Shaping a nanobody against an M15 family peptidase

A lone tyrosine, set in a loop beside a methionine-rich helical surface, is the only aromatic residue at this site on a bacterial M15 family peptidase.

The target sequence: MPTRSLSDAVKELADAYSMASLAYMMTYPNAPQPFVTCVYRTTEEQLELYAQGRTKPGKILTQLKSGSKHNTKPSRAIDIAFRLAGGGLTWDKKHFINFAEIIKSMNPAVKWGGDWKKFKDYPHFEI

The starting nanobody: EVQLVESGGGLVQAGGSLRLSCVASGITLDKHVMAWYRQPPGNERDWVATIVRSGTFYADSVKGRFTVSRDNAKNTLYLQMNSLEPEDTATYYCWDFRNKIWGQGTLVTVSS

Here is the predicted structure of the unmutated complex.
Amino acid sequence: MPTRSLSDAVKELADAYSMASLAYMMTYPNAPQPFVTCVYRTTEEQLELYAQGRTKPGKILTQLKSGSKHNTKPSRAIDIAFRLAGGGLTWDKKHFINFAEIIKSMNPAVKWGGDWKKFKDYPHFEI
Amino acid sequence: EVQLVESGGGLVQAGGSLRLSCVASGITLDKHVMAWYRQPPGNERDWVATIVRSGTFYADSVKGRFTVSRDNAKNTLYLQMNSLEPEDTATYYCWDFRNKIWGQGTLVTVSS
């Protein structure tokens, strides 16, 4: 099962995420707040994810069969969503844009999947 | 009305120092995430430094030479720039992430 702990991410990425989360809360205190959904997953888990929308039903979620930055230990990637005040999660693009702006102003080595040209992955942040 | 006004720019020899100021009105700076950006002539605006409460973050090109700070009593953000290089020549802007506003900028020219 994919992990959600920052301790599974490379330290530089985990530190950038932690401080960006604080900065996001200070900047947008009334907006949904960032919530880590995935850090590390195995190559087998990656293959299962790849199969969705191809050999299994559902929406296509990844373009990578293997070699994801989530697949290394420690992980070089973190996926997030945003937690609503009343519970539940949102993937509204606006929140990812605002968070990406902040985290890049703390560590420019962090790359955001929303900047990718063709296959945008708004939840995804990597180093 | 929220305003940011940068000052302290000028002409300086390589190796020299300058301190930039960004005075805010209409907001309380110590409660905001603030940053310095710079725009070299003919180029895009580049991130320089960010301050979050007392935590500070710097672009690799300025790390160890520049220090961002704030004076809450004066509602002023500072950028202390030491060991200046010609590559630091740019218009420097302060930025408030919450209001998404820039100041007018202050020009720094570093001669070799």
């Amino acid at each position: 099962m994919p992990t959600r702990s920052l301790s599974d991410a490379v330290k530089e990425l985990a530190d950038a995420y932690s401080m960006a989360s604080l900065a996001y809360m200070m900047t947008y205190p009334n907006a949904p707040q960032p919530f880590v959904t995935c850090v590390y997953r195995t190559t087998e888990e990656q293959l299962e994810l790849y199969a969705q929308g191809r050999t299994k039903p559902g929406k296509i979620l990844t373009q990578l069969k293997s070699g994801s930055k989530h697949n290394t230990k420690p992980s070089r990637a973190i996926d997030i969503a945003f937690r609503l005040a009343g519970g539940g999660l949102t993937w509204d693009k606006k929140h990812f844009i605002n968070f990406a702006e902040i985290i890049k102003s703390m560590n420019p080595a962090v790359k955001w999947g929303g900047d990718w040209k063709k296959f945008k992955d708004y939840p995804h942040f990597e180093i | 009305e929220v305003q940011l006004v940068e000052s302290g720019g000028g002409l300086v020899q390589a190796g020299g120092s300058l301190r930039l100021s960004c005075v805010a009105s209409g907001i309380t700076l110590d409660k905001h995430v603030m940053a310095w950006y710079r725009q070299p002539p003919g180029n895009e605006r580049d991130w320089v430094a960010t301050i979050v409460r007392s935590g500070t973050f710097y672009a690799d090109s300025v790390k160890g030479r520049f220090t961002v700070s704030r004076d809450n009593a004066k509602n002023t953000l500072y950028l202390q720039m030491n060991s200046l290089e010609p590559e630091d020549t740019a218009t420097y802007y302060c930025w408030d992430f919450r209001n998404k506003i820039w100041g007018q900028g202050t020009l720094v020219t570093v001669s070799s």

All structures and binding effects here come from computation, not experiment. Each variant is compared with the best design so far, called the parent sequence. Substitutions are always in the nanobody, and numbering runs sequentially along each chain.

Q: The starting nanobody has no reliable pose on the target, so its contacts are unknown. What does V33I in CDR1 do?

A: It ranks lower. The pose stays uncertain, leaving no contacts to explain why.

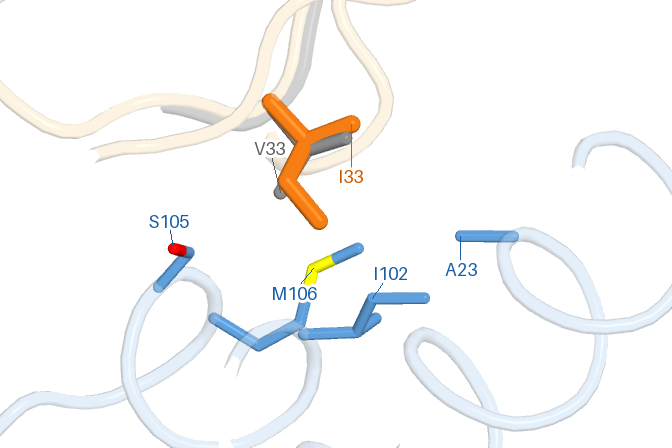
V33I near target A23, I102, S105 and M106, with the old binder overlaid on the new pose, the old side chain gray, the new orange and target residues blue. These views use one predicted model apiece and draw its polar contacts as dashes; the text counts only contacts that most of the models share.

Q: What about F97W, which enlarges a CDR3 ring with no known partners?

A: This also ranks below the start, again without a dependable pose.

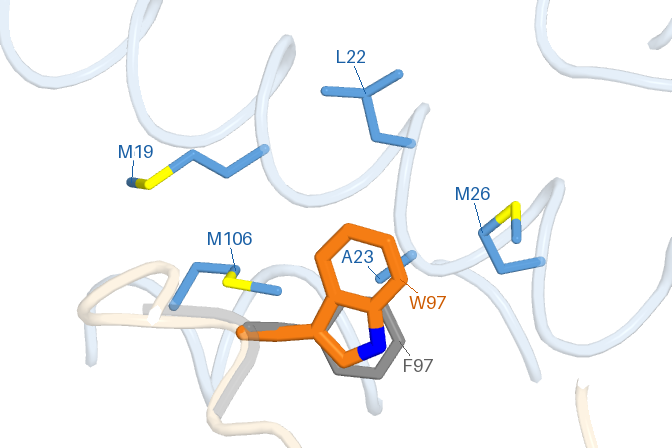
F97W near target M19, A23, M26 and M106, with the old binder overlaid on the new pose.

Q: How does R98I fare, removing a CDR3 charge whose contacts are likewise unknown?

A: It is predicted to impair binding. Placement remains unresolved, and the start stays the parent sequence.

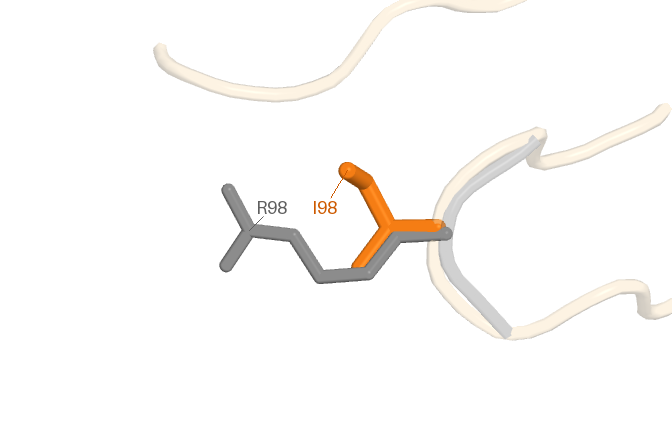
R98I, with the old binder overlaid on the new pose and no target residue close enough to draw.

Q: And R53L, which replaces an arginine with no established contacts in CDR2?

A: It ranks higher and becomes the parent sequence. A credible pose emerges, with L53 against target M26. Leucine probably suits that greasy methionine better than a charged side chain does.

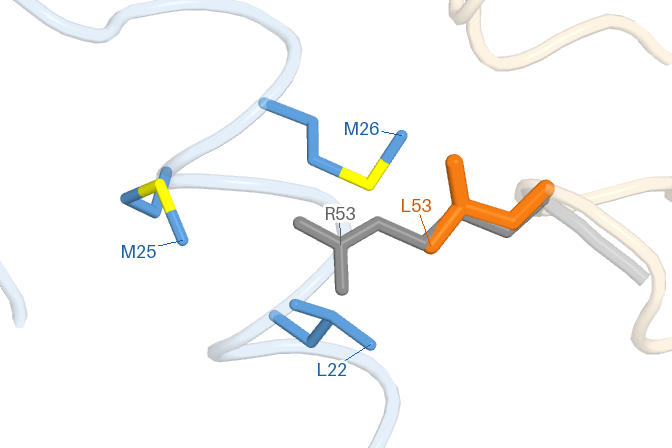
R53L beside target L22, M25 and M26.

Q: What comes of K31I/K100T? K31 in CDR1 grazes target M26, while K100 in CDR3 hydrogen-bonds to target Y28, the lone tyrosine, and N98, and forms a salt bridge with E101.

A: The pair ranks far lower and has no reliable pose. Losing the polar network of K100 is a plausible cause, though the substitutions are not separated here.

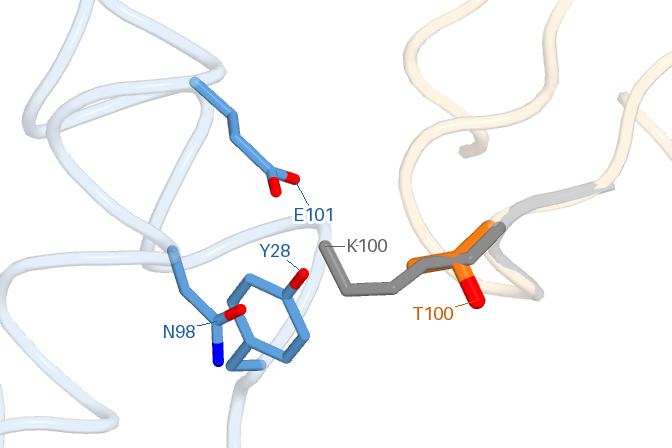
K100T overlaid on the parent pose, near target Y28, N98 and E101.

Q: V33 now rests against target A23. How does V33I do in this setting?

A: Predicted binding suffers badly, and the pose becomes uncertain. The space against target A23 may be too snug for even one more carbon.

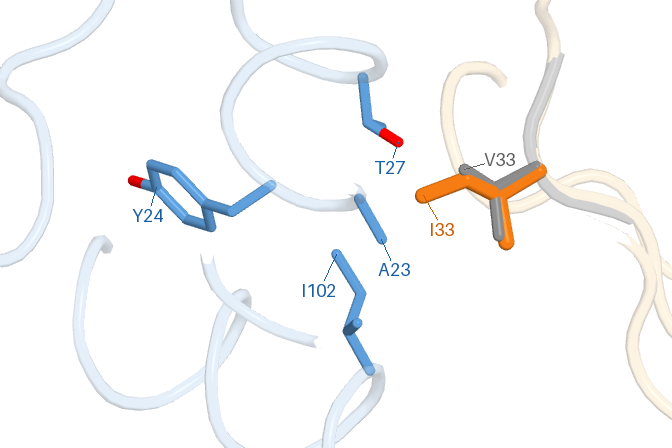
V33I overlaid on the parent pose, near target A23, Y24, T27 and I102.

Q: V52 in CDR2 nestles among target A23, M26 and M106. What happens with V52F?

A: It ranks much lower, with no trustworthy placement. Phenylalanine keeps the nonpolar character, so its bulk is the likelier problem.

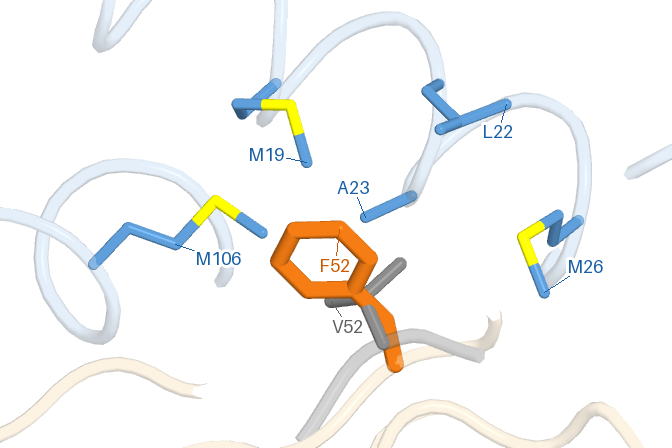
V52F overlaid on the parent pose, near target M19, A23, M26 and M106.

Q: What does T50H/W95R do? T50 in CDR2 hydrogen-bonds to the backbone of target S105, and W95 in CDR3 brushes target E101.

A: It is predicted to impair binding severely. The pose is unresolved, so nothing supports a new salt bridge from R95 to target E101. Histidine may be unable to copy the short hydroxyl bond of threonine, but either substitution could be responsible.

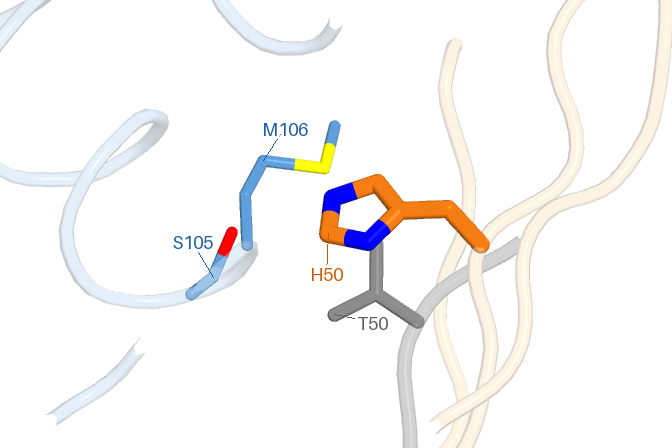
T50H beside target S105 and M106.

Q: R98 donates a hydrogen bond to the backbone of target M26. How does R98Y compare?

A: It falls far below the parent sequence and loses the defined pose. A rigid ring probably cannot reach that backbone as the long, flexible arginine does.

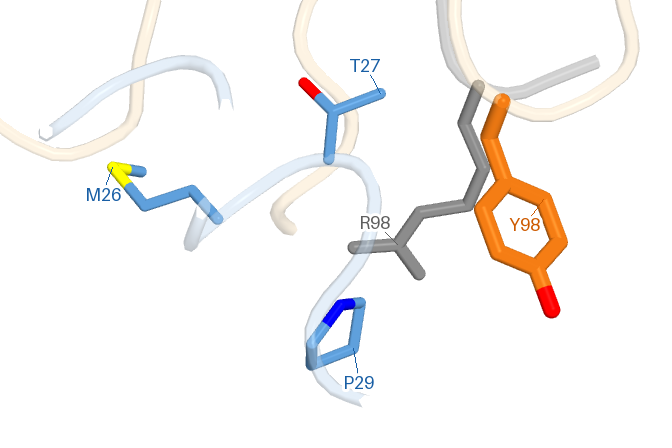
R98Y beside target M26, T27 and P29.

Q: What about K31R/F97Y? K31 skims target M26, while F97 lies against target E101 and I102 and makes a backbone hydrogen bond to Y28.

A: Although both substitutions are conservative, the variant ranks far lower and cannot be placed reliably. The added hydroxyl may be costly to bury, though R31 could also contribute.

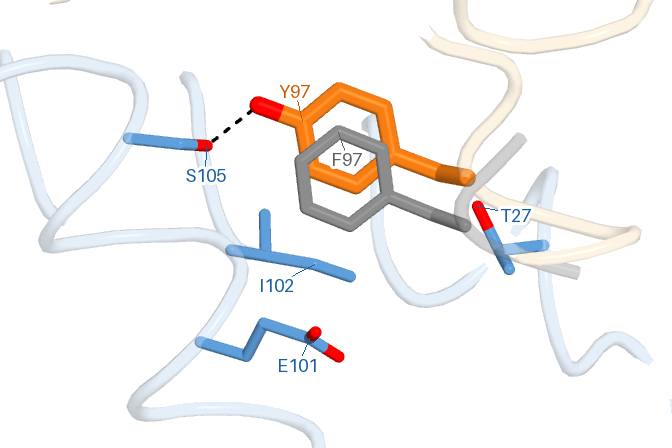
F97Y beside target T27, E101, I102 and S105.

Q: Both V33 and V52 touch target A23, and V52 also meets target M26 and M106. What follows from V33N/V52L?

A: Predicted binding drops sharply, and no clear pose remains. Asparagine brings polarity to a nonpolar contact and leucine adds bulk, so either might spoil the fit.

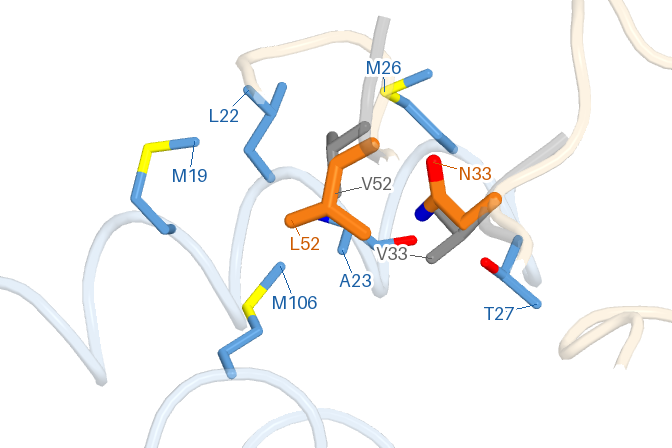
V33N/V52L overlaid on the parent pose, near target A23, M26, T27 and M106.

Q: How does L53F/K100Q fare, given that L53 leans on target M26 and K100 engages target Y28, N98 and E101?

A: It ranks lower, with an uncertain pose. Glutamine can hydrogen-bond but cannot form a salt bridge, which may matter. The effect of the larger ring at 53 is not isolated.

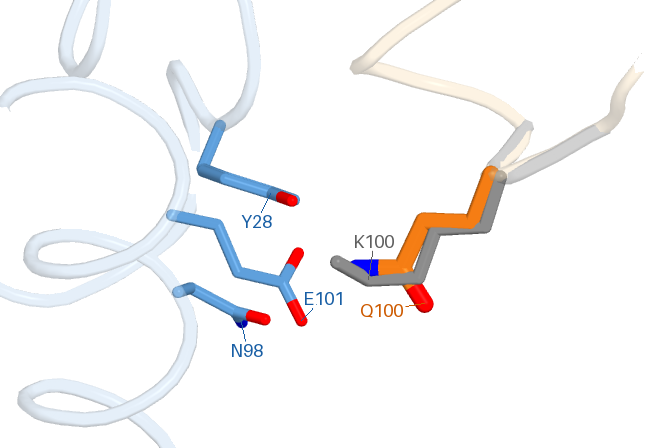
K100Q overlaid on the parent pose, near target Y28, N98 and E101.

Q: F57 in CDR2 lies across target M19 and M106. What does F57W change?

A: It is predicted to improve binding and is carried forward with L53. W57 meets the same methionines, and binder R98 gains contact with target P29. The broader ring may cover those flexible, sulfur-containing side chains more fully.

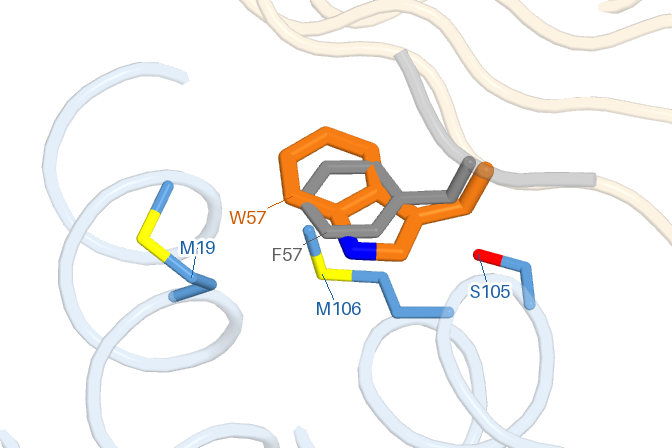
F57W beside target M19, S105 and M106.

Q: G55 in CDR2 has no consistent target contact, while W57 covers target M19 and M106. What is the effect of G55I/W57F?

A: The pair ranks higher and becomes the parent sequence. I55 reaches target M19, F57 keeps both methionine contacts, and R98 loses its contact with target P29. Only I55 distinguishes this design from the earlier R53L parent, which suggests that the added nonpolar contact provides the gain.

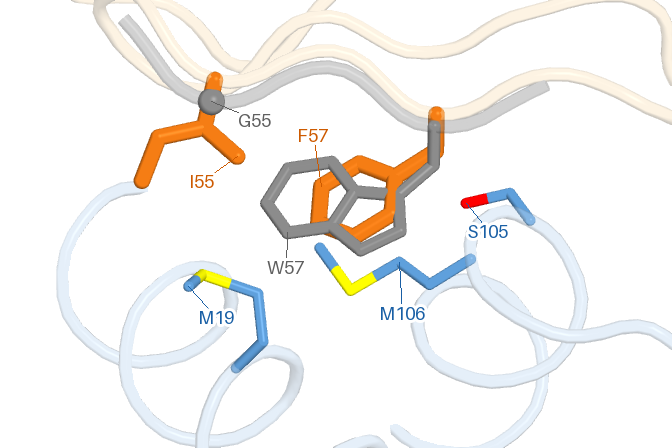
G55I/W57F beside target M19, S105 and M106.

Q: What happens when L53V shortens the side chain resting on target M26?

A: The ranking is about the same, and the parent sequence keeps L53. Valine still reaches target M26, so either aliphatic side chain seems adequate.

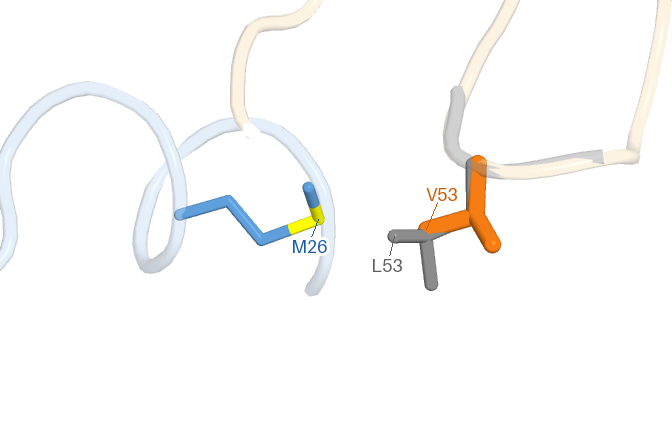
L53V beside target M26.

Q: R98 still bonds to the backbone of target M26. How does R98F do?

A: It ranks far lower, without a convincing pose. Phenylalanine has no side-chain donor to replace that bond, and its ring may fit poorly, as suspected for tyrosine.

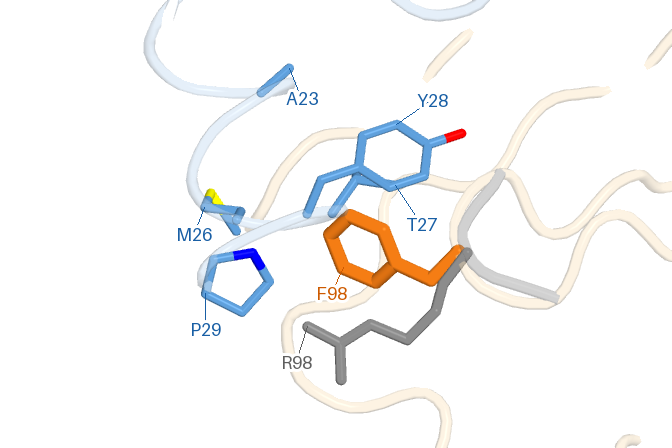
R98F overlaid on the parent pose, near target M26, T27, Y28 and P29.

Q: What about F57M/R98L, which replaces both the ring on target M19 and M106 and the arginine bonded to target M26?

A: It is predicted to impair binding. M57 keeps both methionine contacts, L98 settles against target T27, and binder V52 picks up target L22. These contacts apparently fail to make up for the lost hydrogen bond, the lost ring, or both.

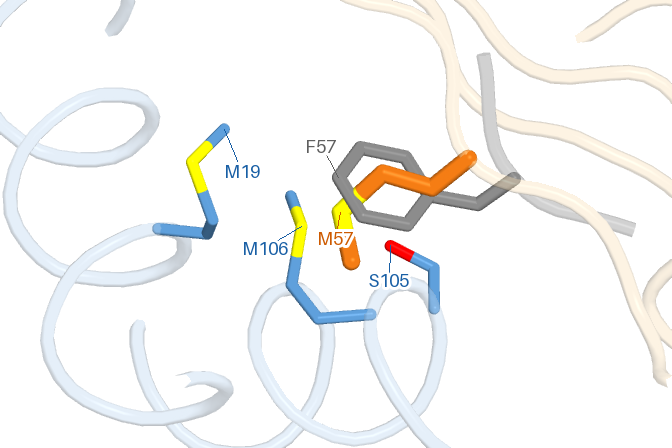
F57M beside target M19, S105 and M106.

Q: What does K100T do alone, replacing the lysine that links target Y28, N98 and E101?

A: The variant ranks much lower, and its placement becomes unreliable. This time the loss belongs to position 100. Threonine is uncharged and probably too short to span those partners.

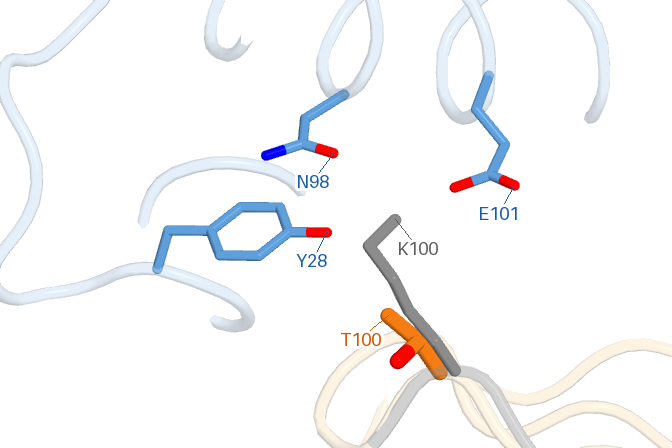
K100T overlaid on the parent pose, near target Y28, N98 and E101.

Q: F97 now sits against target E101, I102 and S105, and R98 bonds to the target M26 backbone. How does F97Y/R98K compare?

A: It is predicted to impair binding greatly. Y97 stays against target E101 and I102 and adds a hydrogen bond to S105, while K98 loses the backbone bond and only grazes target T27. Lysine may be a poor geometric match despite its charge, or the new hydroxyl may cost more than its bond returns.

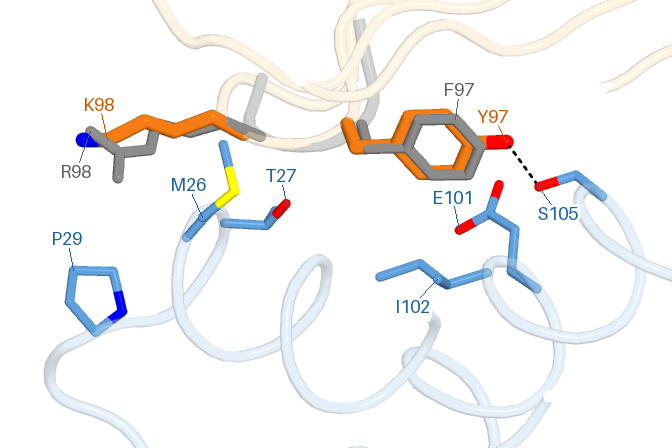
F97Y/R98K beside target M26, T27, E101, I102 and S105.

The best design overall is R53L/G55I, which ranks far above the start, with moderate confidence in its predicted interface.

Its sequence: EVQLVESGGGLVQAGGSLRLSCVASGITLDKHVMAWYRQPPGNERDWVATIVLSITFYADSVKGRFTVSRDNAKNTLYLQMNSLEPEDTATYYCWDFRNKIWGQGTLVTVSS

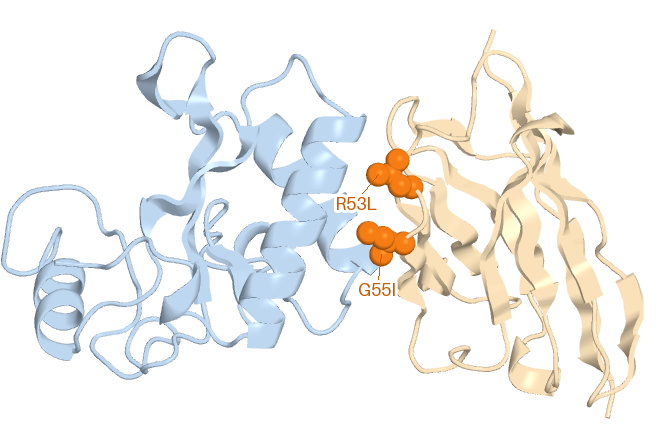
The final complex, with the target pale blue, the binder pale orange and the side chains changed by R53L/G55I as orange spheres.

The predictions favor a binder that covers the target's methionines with nonpolar CDR2 side chains: leucine or valine at 53 for target M26, isoleucine at 55 for target M19, and an aromatic ring at 57 for target M19 and M106. Nearby, framework W47 rests on target S105, M106 and P108, and both W47 and T50 hydrogen-bond to the target S105 backbone, though neither is tested alone.

In CDR3, they favor phenylalanine at 97 against target E101, I102 and S105, with binder W95 also lying on E101. Arginine at 98 supplies the bond to the target M26 backbone, and lysine at 100 ties together target Y28, N98 and E101. They disfavor enlarging the valines at 33 and 52 that face target A23, placing a ring at 98, or giving up the long, positively charged side chain at 100.